# Minibinder variants against an Acinetobacter HTH lysR-type domain

The target is the HTH lysR-type domain-containing protein from unclassified Acinetobacter.

Target sequence: MDRNLQFLAPLNGINEKRLRYFYTVMMFGSMRKAADILNIEQSAMSRQIQLFESELKINLFKRKGRHIIPTEAAYLVLEYFKENKNRENELFDSLT

Starting minibinder: SLSEFDFEKFFSKEQRKLYDEPVKLIEEFVKKVRKTKDKEEKEKLLKEFAKEFPPVLKEAKSKGMPSVMIVLLEDVFDFVLEFHAN

Modelled complex:
């Protein structure tokens, strides 16, 4: 694990569905767009993101003017779960 | 009035351009599905999207799309398909 990612070590057991809501906001650049893509209310998307931030005890988004932007921690979370997915893929490939 | 995140801090201009087409494809699919009330036509759209998206991502991957963007797009693609299939 990269030294810069060690503070994320307690992320075992993270709700995978909440992670996917986070990914959708990151992809589409706003709570409203992500909610529209998933055909849910913006308040429901915001709640899912707030629950994920509470679970991690980390702020993933911050205000910049009238918009939100990802924090540095948001990008570290992406990198952490990318590395976990790569590790799983390597294990699977070794078993097949 | 919609804003997009600025990836400039983490990715080159060339890498960011590879992201545009997969994202646009997802957006176009969702717009079509939301307009469609016929169940059979909706299922046809889902099948077409499931066939169309993977080659687009594969091409972007071969052109050097960063692996974190690939993981993000794959997971969101699966999520969008699952959500709209129900």

Every structure and every effect on binding described here is a computer model's prediction; none has been measured.

## K9N and V76W

This variant changes two helices of the binder. In helix 1, Lys9 has no lasting contact with the target. In helix 4, Val76 sits against the target's Tyr23 and Met27.

The pair is expected to reduce affinity, so the starting design remains the working design. The model gives no placement it trusts, which leaves no new contacts to interpret. Trp is much larger than Val and may not fit beside Tyr23 and Met27, but the two changes are not separated.

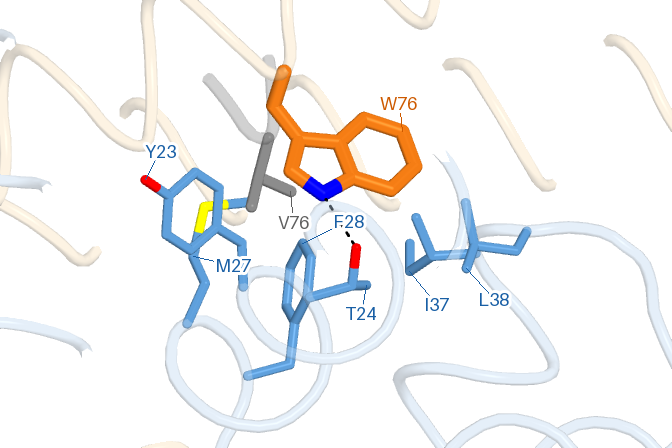
V76W in close-up, with the old side chain gray, the new one orange and target residues including Tyr23, Met27 and Phe28 blue. These views use one predicted model apiece and draw its polar contacts as dashes; only those that persist from model to model count as bonds in the text.

## V30I

Val30, in helix 2 of the binder, rests against the target's Ile37. The change to Ile adds one carbon and keeps the side chain hydrophobic.

Predicted affinity is essentially unchanged, and the variant is not carried forward. Ile30 still covers Ile37 and also reaches target Asp36. The likely reason for so small an effect is that the two side chains are so alike.

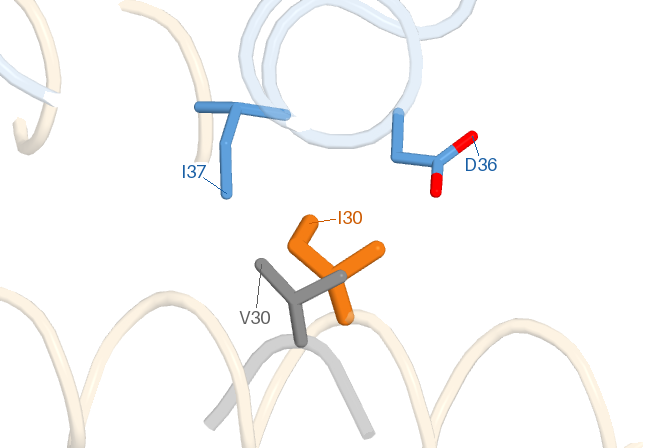
V30I beside the target's Asp36 and Ile37.

## F10V and D75M

Phe10 in helix 1 lies against the target's Tyr75, while Asp75 in helix 4 lies against the target's Tyr23. This variant makes the first side chain smaller and replaces the second, an acid, with a long hydrophobic one.

It is less likely to bind, by the model, and the working design stays as it was. No reliable placement comes back, so the fate of both contacts is unknown. Val offers less surface to Tyr75 than Phe does, which may contribute; the share owed to D75M cannot be told.

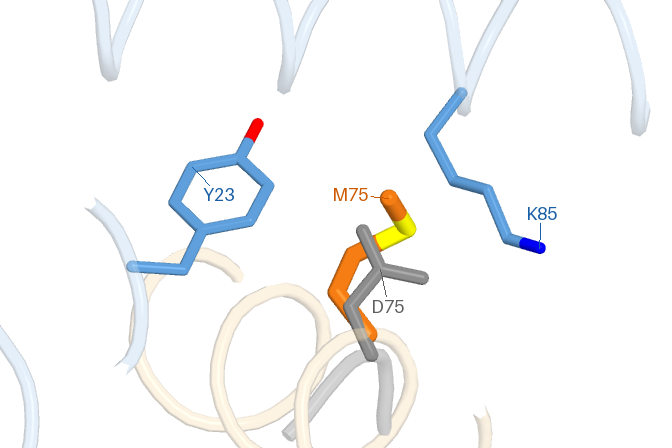
D75M in close-up, with the target's Tyr23 and Lys85.

## V23F and D75Y

Here helix 2 and helix 4 change together. Val23 touches the target's Phe28, and Asp75 again starts out against the target's Tyr23. Both replacements are large aromatics.

The pair is computed to be unfavorable and is set aside. Once more the model does not settle on a dependable arrangement. Crowding from the added bulk is a plausible cause, though either change could be responsible.

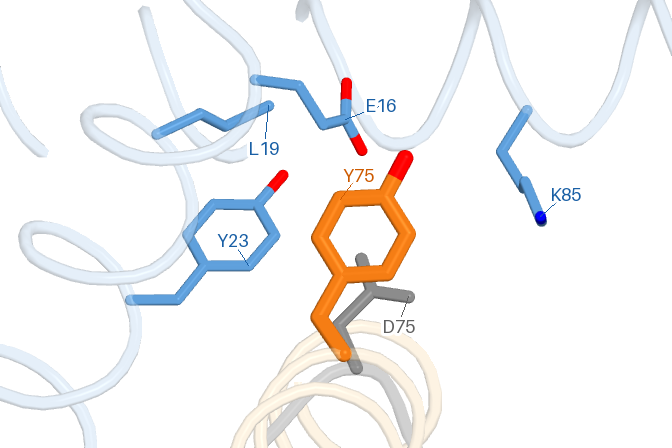
D75Y in close-up, with target residues including Leu19, Tyr23 and Lys85.

## E4N and D6M

Both residues sit near the start of helix 1 and carry negative charge. Glu4 only grazes the target's Gly29, and Asp6 only grazes the target's Tyr75. The variant swaps them for a neutral polar residue and a hydrophobic one.

Predicted affinity increases plainly, and this variant becomes the working design. Met6 now lies against target Pro70, while Asn4 has no lasting contact. The binder also shifts on the target. Exchanging a charge for a hydrophobic side chain next to Pro70 probably helps, but the contribution of E4N is not isolated.

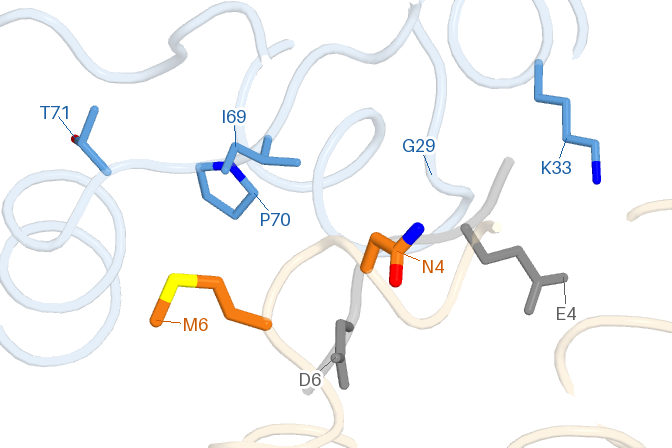
E4N and D6M near the target's Gly29, Ile69 and Pro70.

## N4T

Asn4, newly introduced in helix 1, makes no lasting contact with the target. This variant changes it alone, to Thr, another small polar residue.

The change is expected to reduce affinity by a large margin, so Asn4 stays. The model offers no trustworthy placement for the variant. Nothing in Asn4's contacts explains so large a loss.

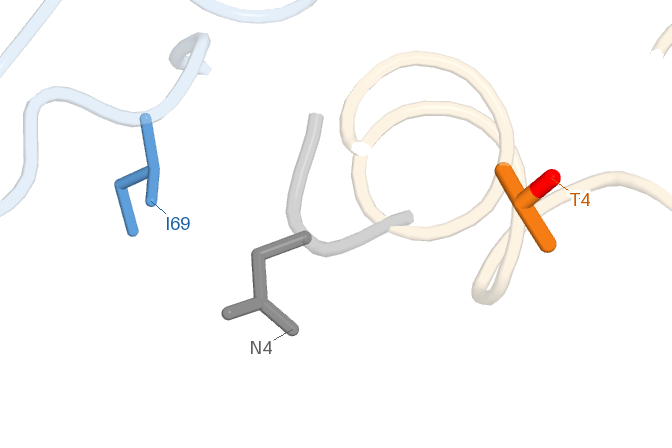
N4T laid onto the earlier design's pose, near the target's Ile69.

## F79Q

Phe79, in helix 4, covers the target's Arg20 and Leu38. Gln is polar and lacks the aromatic ring.

By the model, this variant is about as likely to bind as the working design, which is kept. Gln79 holds on to Arg20 but loses Leu38, and the binder's Phe83 lets go of target Asn39. Elsewhere, Lys9 gains contact with target Tyr75, and Phe10 with target Leu78 and Glu79. These gains may offset the losses.

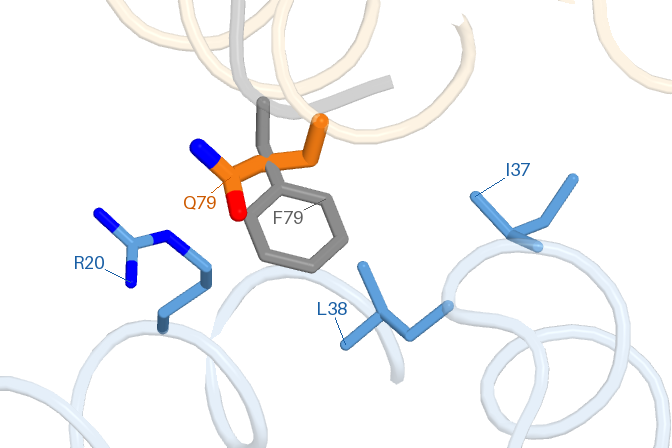
F79Q beside the target's Arg20, Ile37 and Leu38.

## F5D and R34K

In the working design, Phe5 in helix 1 sits on the target's Ile69, and Arg34 in helix 2 forms a salt bridge with the target's Asp36. The variant puts an acid at the first position and keeps the positive charge at the second.

Predicted affinity hardly moves, and the variant is not adopted. Asp5 has no lasting contact. Lys34 hydrogen-bonds to the backbone of Asp36 and touches target Asn39. The binder shifts, and Met6 gains target Gly29, Phe61 and Ile68, which may compensate for the lost Phe5. Contacts made by the binder's Ile26, Asp75 and Phe83 are lost.

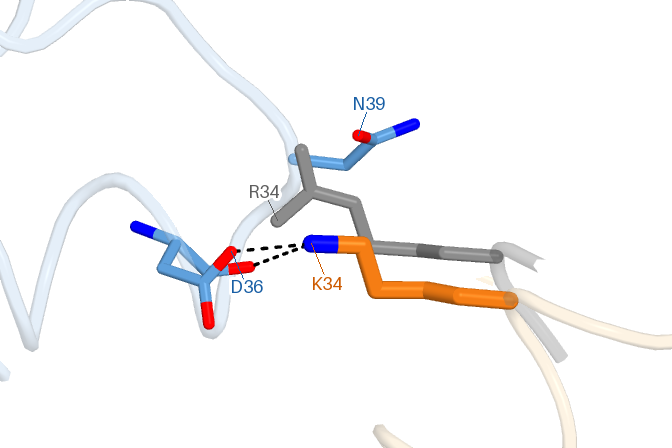
R34K beside the target's Asp36 and Asn39.

## V71F

Val71, in helix 4, has no lasting contact with the target in the working design. The change to Phe gives it a larger, aromatic side chain.

This single change is computed to be strongly favorable, and it is carried forward. Phe71 reaches the target's Tyr23, Leu78, Lys82 and Lys85, and the binder's Phe11 gains Tyr75. Only Ile26's contact with target Ile37 is lost. The likely reason is size: Phe fills space that Val leaves empty.

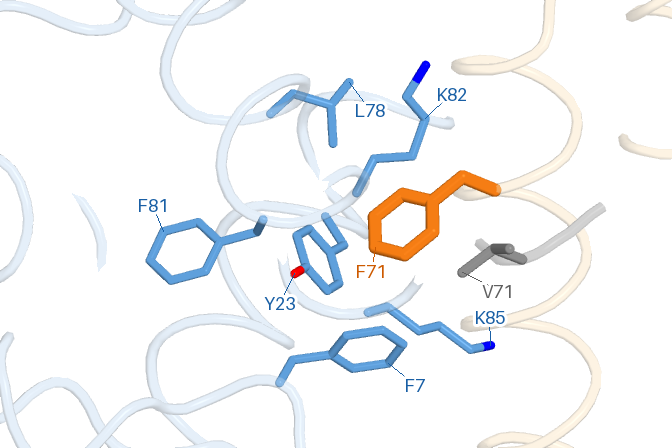
V71F among target residues including Tyr23, Leu78, Lys82 and Lys85.

## F10W and F71W

Two Phe residues become Trp. Phe10 in helix 1 contacts the target's Glu72 and Tyr75; Phe71 in helix 4 has the contacts just described.

The variant is less likely to bind, by the model, and both Phe residues stay. Trp10 keeps Tyr75 but trades Glu72 for Pro70. Trp71 keeps Tyr23 and both lysines but trades Leu78 for Phe81. Arg34 also loses its hydrogen bond to the backbone of target Asp36. The larger rings may fit less well, though which one costs more is unresolved.

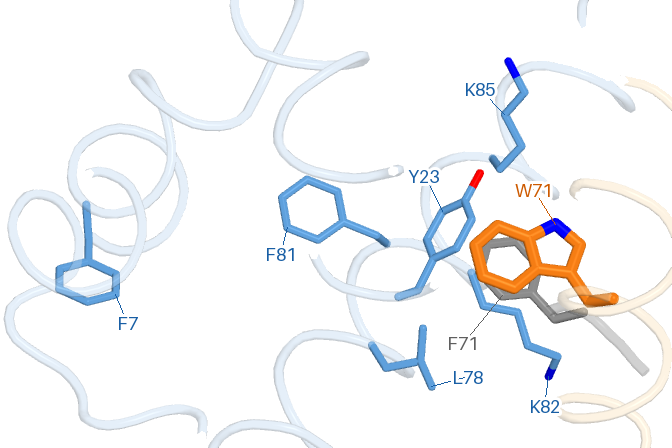
F71W among target residues including Tyr23, Leu78, Phe81 and Lys85.

## F7N and E27Q

Phe7 in helix 1 makes only slight contact with the target's Met26. Glu27 in helix 2 lies against the target's Phe28 and forms a salt bridge with the target's Lys33. Both replacements are neutral and polar.

Together they are predicted to decrease affinity, and neither is kept. Asn7 gains contact with target Tyr75, including a hydrogen bond from its backbone. Gln27 still covers Phe28 but, having no charge, loses the salt bridge. That loss may matter, as may Met6 leaving Pro70 and Arg34 losing its salt bridge with Asp36.

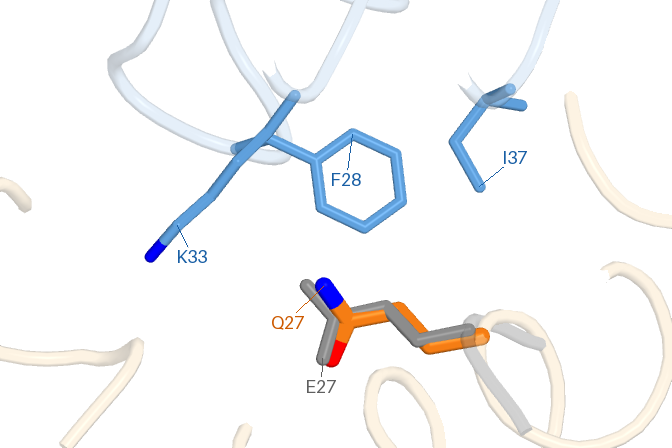
E27Q beside the target's Phe28, Lys33 and Ile37.

## D75N and E82D

Both positions are in helix 4. Asp75 now contacts the target's Tyr23 and forms a salt bridge with the target's Arg20, while Glu82 has no lasting contact. One change removes a charge; the other shortens an acid.

The model sees no real difference in affinity, so the working design does not change. Asn75 keeps Tyr23 but gives up Arg20, and Asp82 takes over that salt bridge. Preserving an acidic partner for Arg20 may explain the balance.

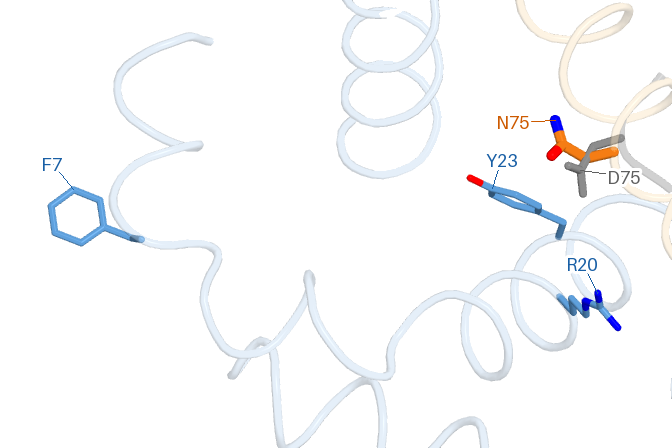
D75N beside the target's Arg20 and Tyr23.

## F11G and D75E

Phe11, in a loop, sits against the target's Tyr75. Asp75 has the same Tyr23 and Arg20 contacts as before. This variant removes the side chain at position 11 and lengthens the acid at position 75.

It is more likely to bind, by the model, and becomes the working design. Gly11 makes no lasting contact. Glu75 stays on Tyr23 but pairs with target Lys85 instead of Arg20. Ser3 gains target Phe28, and Phe5 gains a backbone hydrogen bond to Tyr75, although Tyr19 loses target Met27. The new charge pairing may help; the two changes remain unseparated.

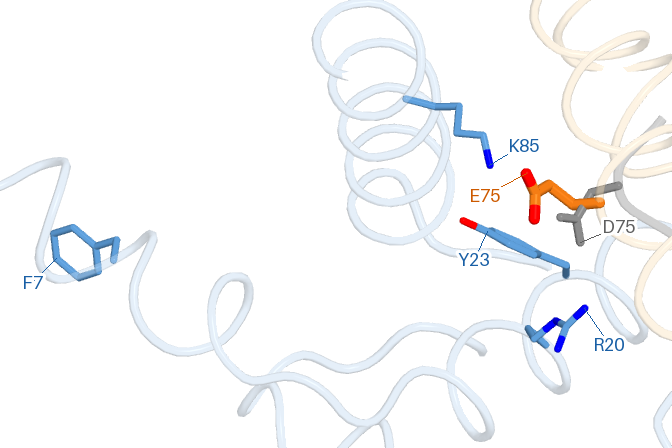
D75E beside the target's Arg20, Tyr23 and Lys85.

## L72A

Leu72, in helix 4, covers the target's Tyr23, Met26 and Met27. Ala keeps the position hydrophobic but removes most of the side chain.

This change alone is expected to reduce affinity, and Leu72 is retained. Ala72 has only slight contact with Met27. New contacts from Asn4, Met6 and Tyr19 to the target's methionines do not make up the difference. The loss of hydrophobic surface is the probable cause.

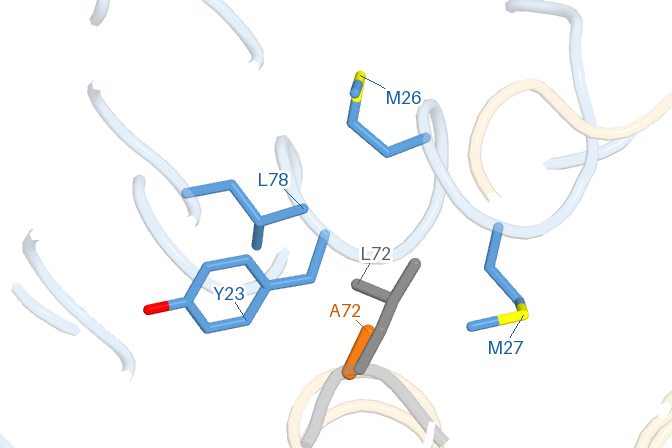
L72A beside the target's Tyr23, Met26, Met27 and Leu78.

## S3V and V68K

Ser3, in the loop before helix 1, hydrogen-bonds to the backbone of target Met26 and Met27 and touches Phe28. Val68, in helix 4, lies on the target's Leu78 and Lys82. The variant makes the first position hydrophobic and the second positively charged.

The combination is computed to be unfavorable and goes no further. Val3 cannot make the side-chain hydrogen bonds and has only slight contacts. Lys68 gains a salt bridge with target Glu79 but leaves Leu78. Phe5 also loses Met26, Gly29 and Ile68. The lost hydrogen bonds may weigh most, but the pair does not prove it.

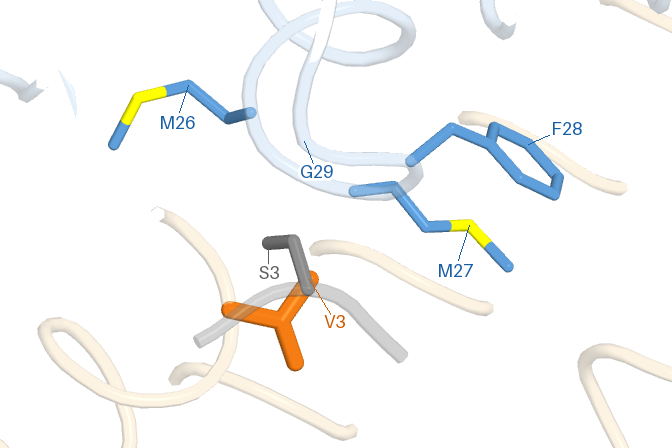
S3V beside the target's Met26, Met27, Phe28 and Gly29.

## E82D

Glu82, in helix 4, now forms a salt bridge with the target's Arg20. Asp carries the same charge on a shorter side chain.

Predicted affinity stays level, and Glu82 is kept. Asp82 makes the same salt bridge, and Met6 gains target Met26. The retained charge probably explains the result.

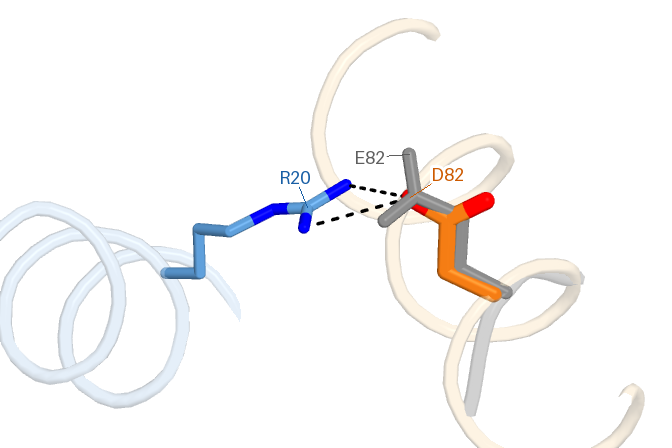
E82D beside the target's Arg20.

## The final design

The strongest design by prediction is the working design after F11G and D75E. It carries E4N, D6M, F11G, V71F and D75E, and its predicted affinity is far above that of the starting design.

Final sequence: SLSNFMFEKFGSKEQRKLYDEPVKLIEEFVKKVRKTKDKEEKEKLLKEFAKEFPPVLKEAKSKGMPSVMIFLLEEVFDFVLEFHAN

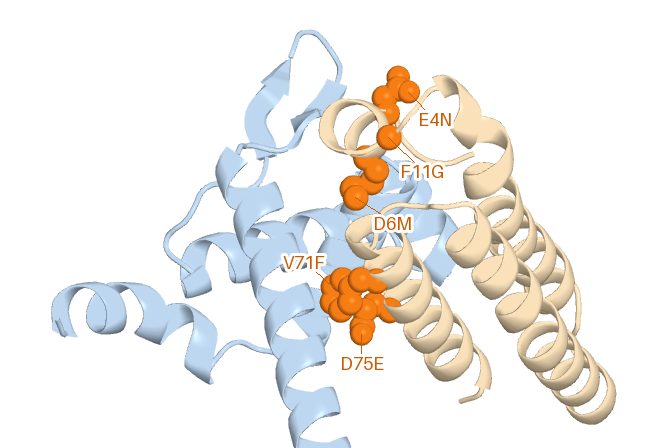
The whole final complex, with the target pale blue, the binder pale orange and the side chains that differ from the start shown as orange spheres.

## What this target wants from a binder

The predictions favor a hydrophobic helix 4 with acids at its edge. Position 71 has the clearest lesson: Phe, across Tyr23, Leu78 and the target's lysines, is far better than Val. Trp there looks worse, but was tried only alongside F10W. Position 72 needs a side chain of Leu's size over Tyr23 and the methionines; Ala is too small.

Near Arg20 and Lys85, the predictions favor acids. At position 82, Glu and Asp serve equally. At position 75, Glu is part of an improvement, Asn is neutral in a pair, and Met and Tyr appear only in losing pairs.

In helix 1, keep Asn4, since Thr is predicted to be much worse for reasons the contacts don't show. Met6 came in with a favorable pair. Phe10 is the safer choice over Tyr75, as both Val and Trp belong to weaker pairs. Ser3's hydrogen bonds to the target backbone also seem worth keeping.

Some positions are tolerant: Ile replaces Val30, and Gln replaces Phe79, at little predicted cost. Avoid trimming Leu72, and be wary of added bulk at positions 23 and 76, where the evidence comes only from paired changes.